Side-chain replacements in a minibinder against a putative Myxococcia antidote protein

The starting design is a 94-residue minibinder directed at a putative addiction module antidote protein from Myxococcia, or possibly one domain of it. All structures and binding effects here are model predictions, and experiments might show otherwise.

Target: MMPRRGRSYEETLFERLRDHEYAVEYLNAVLASDGPDATGTFLAALRSVAKAQELTMVELARDAELGRQALYRSLSQEGNPELDTLTRVLRELGLRLAVESAA

Starting design: SIIKNIFEKLEHFLKNKTGKVYKVTKVIIGGKKYDKDSYSPEELEELIKKSKDGIFTVEAKDDDGKTITVLVHYDKENNTITFLTKDDDTVVIQ

Predicted starting complex, target first:
């Protein structure tokens, strides 16, 4: 039996983001913010989830049937993806959008 | 408290990253926004304990009134804090 690891960096956020339920919580945590850069922080979180699932932007664009340049722009720091773009990206990450009441 | 320590580490991180002084103004926990100054650190800590997996969002404001959004992950098991900003900066603090 291997001993339990005692070093924190072996239990990094990226290892946890491979789990879809953890990724959902991570992405949803920023969506309640309405600050001016909240979208940018959400897109950064989305890129982290993709990295944790070992998907490159090239692979993501190919798998989602999106133009590579369009995907880079949509998911950049200053991106504002259309709903269809976001839906396709989330699907490739094993996720989907859902609406819930705000209260 | 742990939450006061997290806020101080976040403000220090933001000053190092940007050269500007930021102050935490709001915490978003479970999809609900809380004004930091309307709650004690102990009250905020209790709210964050209810959050799943130590994940919450912070809004911080600089001297010019510009707000940034930071995604925070506190991993109690590894005693680590992770901050994520729109600049894709991920910082792990122990």
């Amino acid at each position: 039996m291997m001993p339990r690891r005692g070093r924190s960096y072996e239990e990094t956020l990226f290892e946890r983001l491979r789990d879809h339920e953890y990724a959902v919580e991570y992405l949803n945590a920023v969506l309640a913010s309405d600050g001016p850069d909240a979208t940018g922080t959400f897109l950064a979180a989305l890129r982290s989830v993709a990295k944790a699932q070992e998907l490159t932007m090239v692979e993501l664009a190919r798998d989602a049937e999106l133009g590579r340049q369009a995907l880079y722009r949509s998911l950049s720091q200053e991106g504002n993806p259309e709903l269809d773009t976001l839906t396709r990206v989330l699907r490739e990450l094993g996720l989907r959008l859902a609406v819930e009441s705000a209260a | 408290s742990i939450i006061k320590n997290i806020f101080e580490k976040l403000e220090h991180f933001l000053k190092n990253k940007t050269g500007k002084v930021y102050k935490v103004t709001k915490v978003i926990i479970g999809g609900k926004k809380y004004d930091k100054d309307s709650y004690s650190p102990e009250e905020l800590e209790e709210l964050i304990k209810k959050s799943k997996d130590g994940i919450f969002t912070v809004e911080a404001k600089d001297d010019d009134g510009k707000t940034i959004t930071v995604l925070v992950h506190y991993d109690k098991e590894n005693n680590t804090i992770t901050f994520l900003t729109k600049d894709d900066d991920t910082v792990v603090i122990q």

The binder lays its strands across the target's helices. Binder I55, L71, H73 and L84 cover a largely nonpolar surface that includes target L13, Y22, Y26, A44 and A45. Nearby, binder E59 and T69 hydrogen-bond to S33 in a target loop, while binder D75 and E77 form salt bridges with target R16.

1. The first mutant combines L84F and K86L. L84, on strand 5, rests on target Y26, A44 and A45, and loop residue K86 on target D37 and G40. Taken as a pair, the replacements appear to disfavor predicted binding strongly. No reliable pose emerges. Phenylalanine may be too bulky here, but its effect cannot be separated from leucine's.

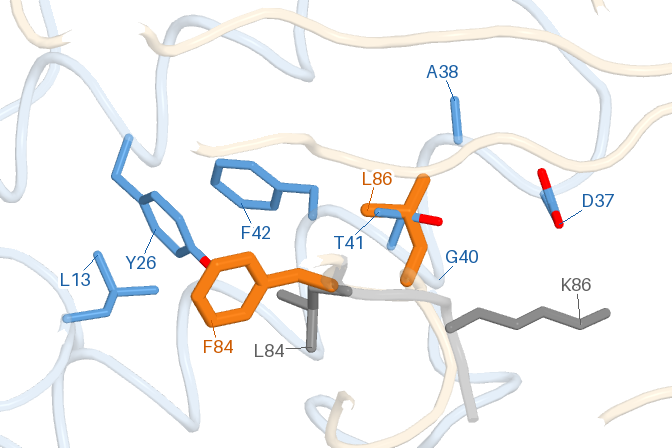
L84F and K86L, laid onto the earlier pose near target Y26, D37 and T41, with old side chains gray, new ones orange and target residues blue. In every panel, a dashed line is a polar contact in that particular model; the discussion ignores those that don't recur across predictions.

2. N78R alters a loop residue grazing target R16, and D88V a strand 6 residue grazing target A44, R47 and S48. Swapping them in is expected to leave a weaker binder. R78 hydrogen-bonds to target T12 but sits near R16, and V88 makes no lasting contact. Repulsion between the arginines may contribute.

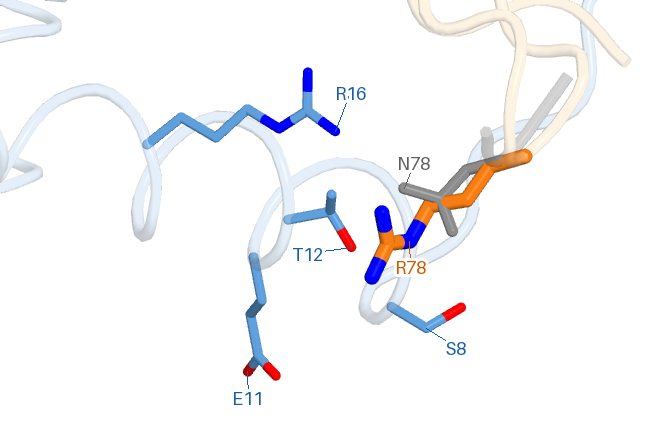
N78R beside target T12 and R16.

3. D75E lengthens the strand 4 acid paired with target R16, while T85S trims a strand 5 residue lightly touching target T41 and A44. Compared with the running best, the mutant produces far looser predicted binding. It has no dependable pose, so contacts cannot explain why such conservative changes cost so much.

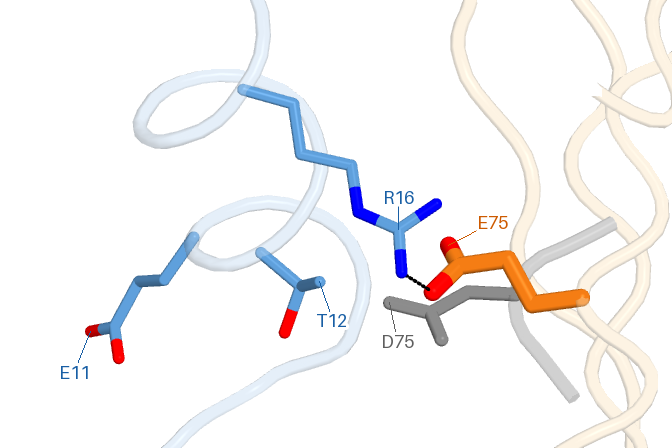
D75E near target E11, T12 and R16.

4. I55L reshapes the strand 3 side chain lying on target Y22, E25 and Y26, and D88A shortens the acid near target R47. The computed binding verdict is strongly unfavorable. L55 keeps the same partners and A88 remains marginal, but binder H73 loses target L13 and binder I68 loses target D37. Leucine's different branching may shift how the sheet sits.

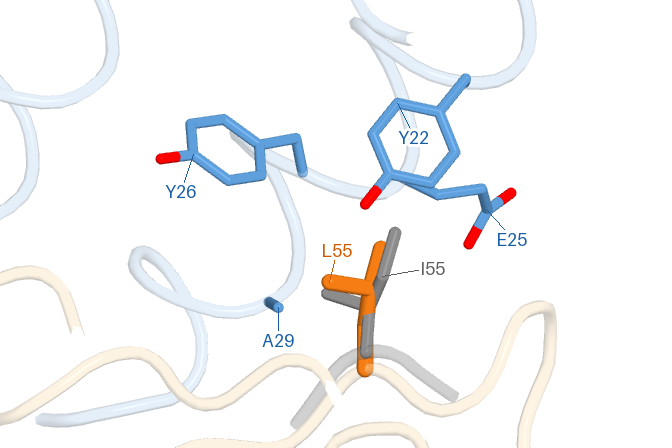
I55L against target Y22, E25 and Y26.

5. L71M changes a strand 4 contact with target Y26, and Q94L the terminal residue, which has no regular partner. I would call the pair a heavy loser for predicted binding. The model cannot place the mutant with confidence. Flexible methionine is the likelier cause, since position 71 lies in the interface.

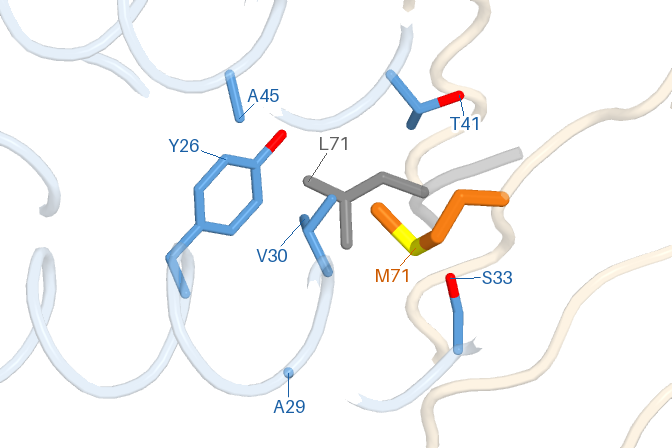
L71M near target Y26, V30 and T41.

6. T57A shortens a strand 3 residue that touches target V30 and hydrogen-bonds to the A29 backbone. D75N neutralizes the partner of target R16. Taken together, they appear to favor predicted binding, and both are carried forward in a new running best. A57 and N75 only brush their former partners, while binder T69 gains contact with target S33 and binder E59 escapes the like charge of target D34. A smaller residue 57 may let the sheet settle better, though neither replacement is isolated.

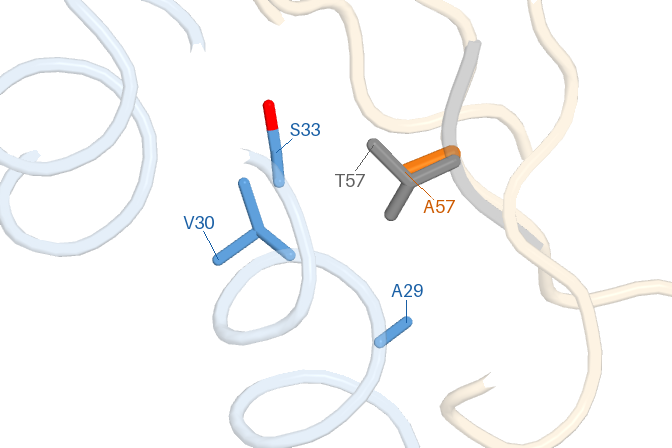
T57A facing target A29, V30 and S33.

7. E59K reverses the charge of a strand 3 residue hydrogen-bonded to target S33 and the D34 backbone. L84Q puts an amide against target Y26, A44 and A45. The swap should, by prediction, leave a much weaker binder. K59 gains a salt bridge with target D37 and Q84 hydrogen-bonds to Y26, S48 and the A44 backbone, but binder H73 loses target L13. The new bonds may not repay burying a polar group.

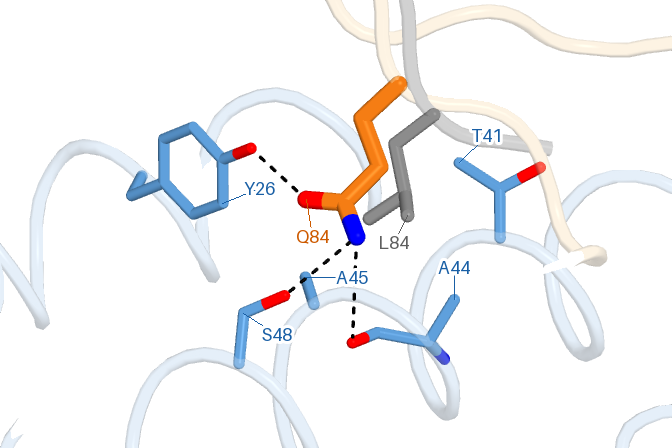
L84Q among target Y26, A44, A45 and S48.

8. E59Q neutralizes the same acid, while T69I removes a strand 4 hydroxyl from a residue hydrogen-bonded to target S33 and D37. Against the running best, modelled binding is far looser. Q59 has no stable partner, and I69 keeps packing and a backbone bond to target T41 but cannot form side-chain hydrogen bonds. This polar loop probably needs the lost bonds.

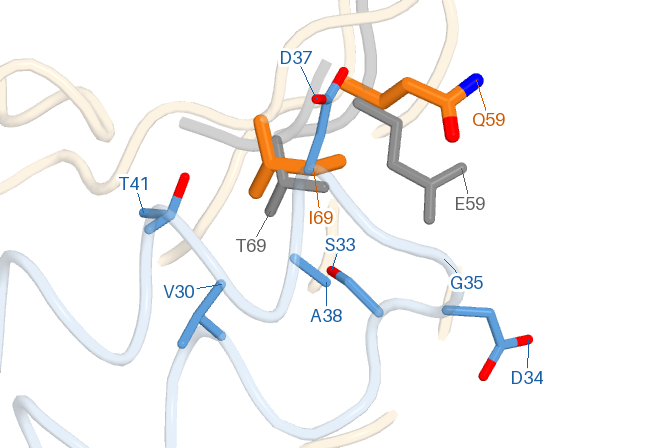
E59Q and T69I beside target S33, D34 and D37.

9. I28F enlarges a strand 1 residue resting on target A32 and S33, and N78T changes a loop residue skimming target E11. The predicted verdict is unfavorable. F28 keeps both partners and T78 grazes target Y9, but binder E59 loses its hydrogen bonds and approaches the charge of target D34. The ring may disturb the loop contact.

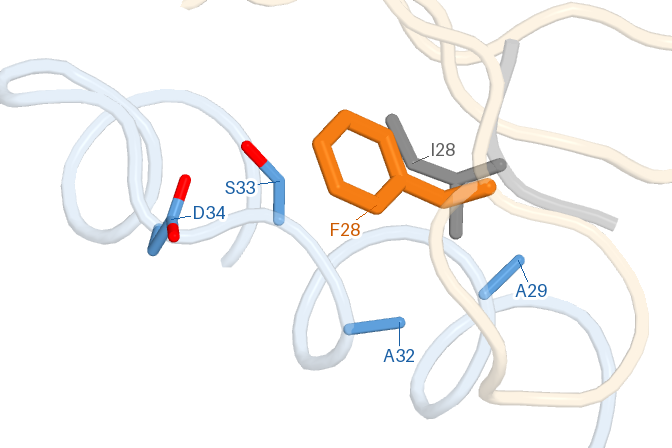
I28F beside target A32, S33 and D34.

10. I28V and I55A shrink the isoleucines lying, respectively, on target A32 and S33 and on target Y22, E25 and Y26. I would call this mutant a loser for computed binding. V28 retains its partners, whereas A55 no longer reaches E25. Reduced nonpolar coverage is a possible cause.

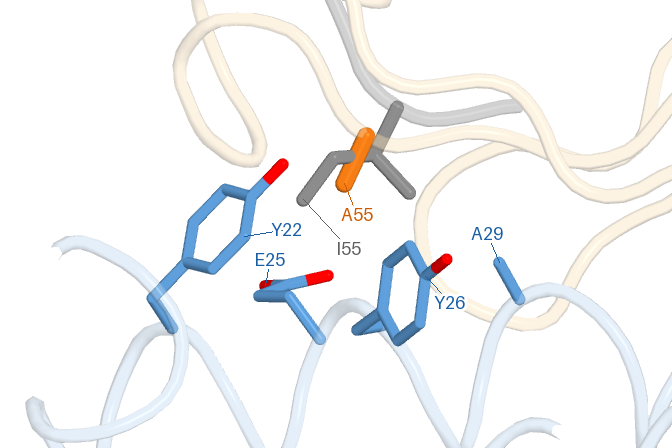
I55A facing target Y22, E25 and Y26.

11. D53N neutralizes a loop residue that lies on target Y22 and bonds to it through the backbone. K86S shortens the lysine touching target D37, G40 and Q77. Considered together, they appear to favor binding in the model, and both join the running best. Binder N53 and S51 now hydrogen-bond to target E25, plausibly because a repelling charge is gone. S86 fits against target G40 and T41 and hydrogen-bonds to Q77. Either replacement could account for the gain.

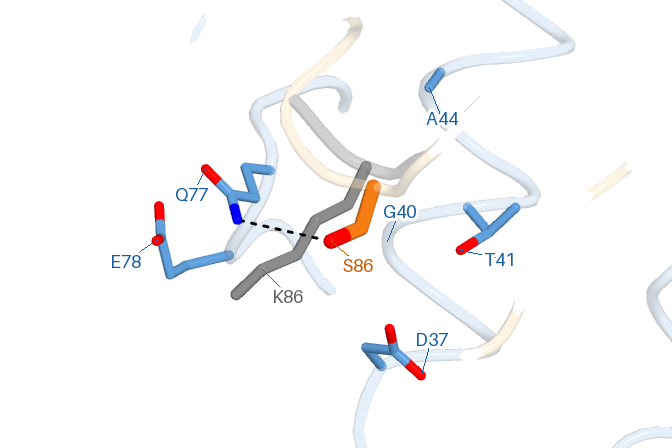
K86S near target G40, T41 and Q77.

12. I28F, over target A32 and S33, is paired with V92T, at a strand 6 position without a consistent partner. Swapping these in is predicted to weaken the binder. F28 keeps its partners and T92 reaches target Y9, but binder E59 and T69 both lose hydrogen bonds to target S33. A peripheral contact seemingly does not compensate.

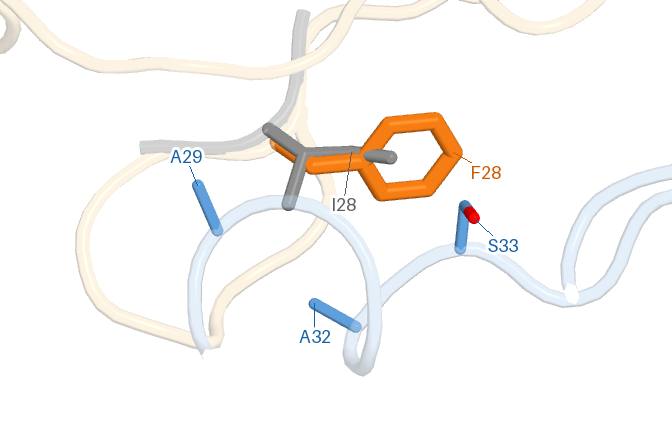
I28F near target A29, A32 and S33.

13. I28F is next combined with I55A, at the contact with target Y22, E25 and Y26. Predicted binding is about equivalent to that of the running best, which is retained. A55 touches only Y26, and the E59 bond to target S33 and both bonds to target E25 disappear. Binder K52, N53 and A57 make new contacts that may compensate, so neither replacement is always costly.

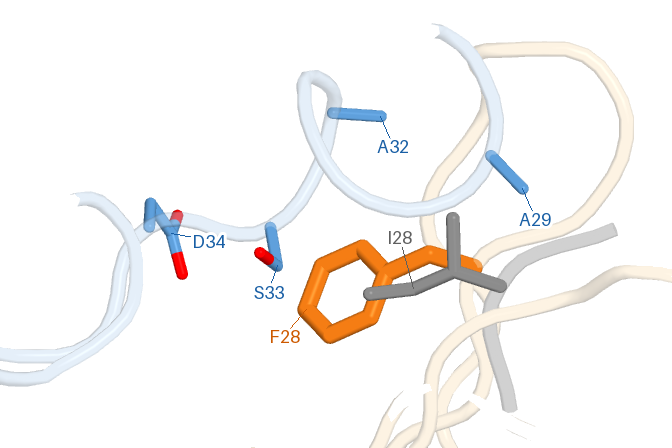
I28F alongside target A32, S33 and D34.

14. N75E places an acid where asparagine skims target E11, and D87V changes a loop residue grazing target Q77. The modelled verdict is unfavorable. E75 restores a salt bridge with target R16 and V87 contacts Q77, but binder S86 loses its bond to Q77 and binder D88 its salt bridge with target R47. The R16 pairing seems not to offset these losses.

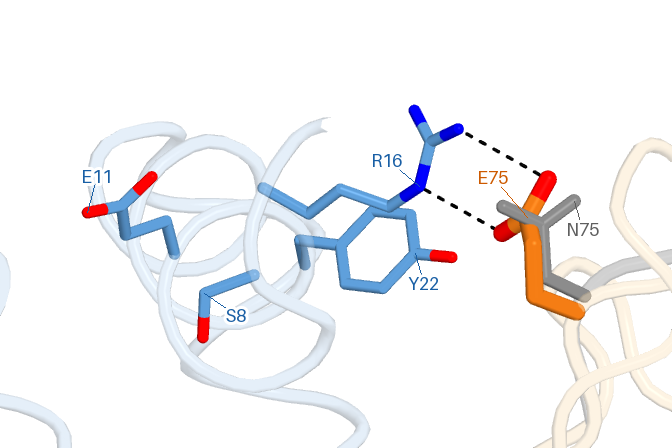
N75E near target E11, R16 and Y22.

15. I28F, at target A32 and S33, accompanies T82N, at a strand 5 contact with target L13. I would call the combination a severe loser for predicted binding. N82 only brushes target L13 and Y26, and although F28 keeps its partners, binder E59 and T69 again lose their bonds to S33. Since other F28 mutants fare less badly, losing threonine's packing probably adds to the cost.

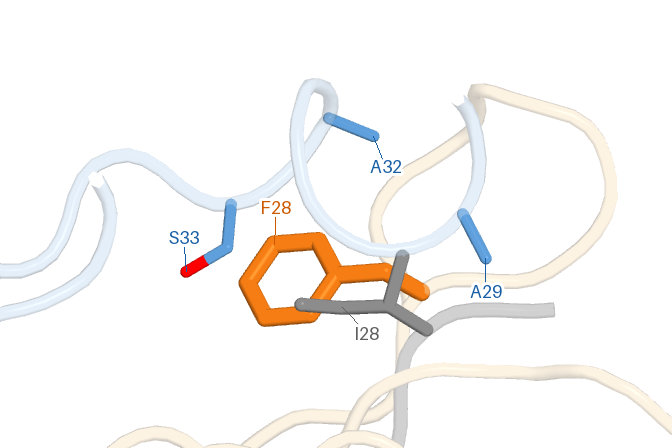
I28F over target A29, A32 and S33.

16. N78Y and S86Y put rings in two loops, where N78 grazes target E11 and S86 touches target G40 and T41 and bonds to Q77. Taken jointly, they appear to disfavor computed binding sharply. Y78 scarcely meets target R16, Y86 lies on D37, G40 and Q77 without the Q77 bond, and binder T69 loses target A38. Position 86 may suit a small side chain better.

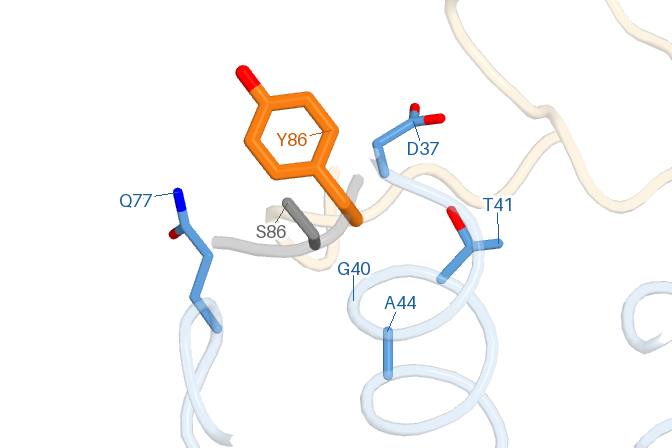
S86Y against target D37, G40 and Q77.

17. S51E replaces a loop serine hydrogen-bonded to target E25, and I55L alters the contact with target Y22, E25 and Y26. The swap is expected to leave a weaker binder. E51 makes no sustained contact, perhaps repelled by E25. L55 keeps its partners, but binder H73 and T82 lose target L13, echoing the earlier L55 mutant.

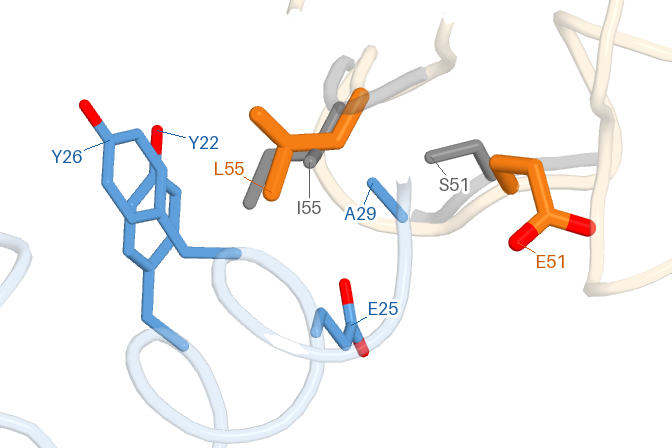
S51E and I55L near target Y22, E25 and Y26.

The best design overall is mutant 11, which carries D53N, T57A, D75N and K86S. Its predicted binding is far better than that of the starting design, and its interface is modelled with confidence.

Final design: SIIKNIFEKLEHFLKNKTGKVYKVTKVIIGGKKYDKDSYSPEELEELIKKSKNGIFAVEAKDDDGKTITVLVHYNKENNTITFLTSDDDTVVIQ

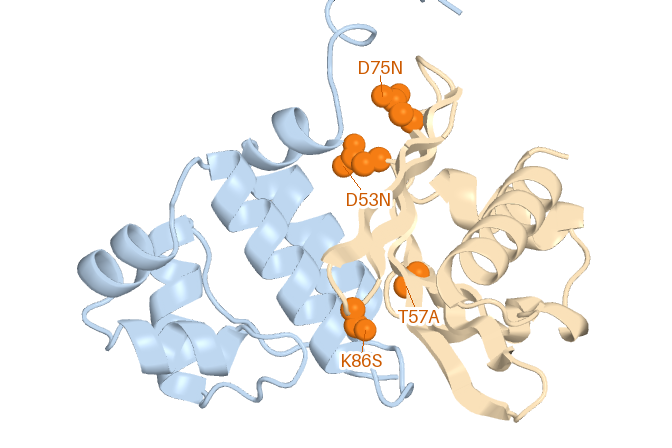
The final complex, with the target pale blue, the binder pale orange and side chains that differ from the start as orange spheres.

The predictions favor a binder that covers target L13, Y22, Y26, A44 and A45 with I55, L71, H73, T82 and L84, and holds the target's S33–D37 loop through I28 and the hydrogen bonds of E59 and T69. They also favor neutral polar residues at binder positions 51 and 53 beside target E25, alanine at 57, asparagine at 75, serine at 86 and an aspartate at 88 facing target R47. Because every mutant carries two replacements, these preferences are inferences. The features to avoid appear to be acids near target E25, added positive charge near target R16, bulky side chains at binder 86, leucine at 55, an aromatic or polar residue at 84, and new polar contacts gained at the expense of existing packing.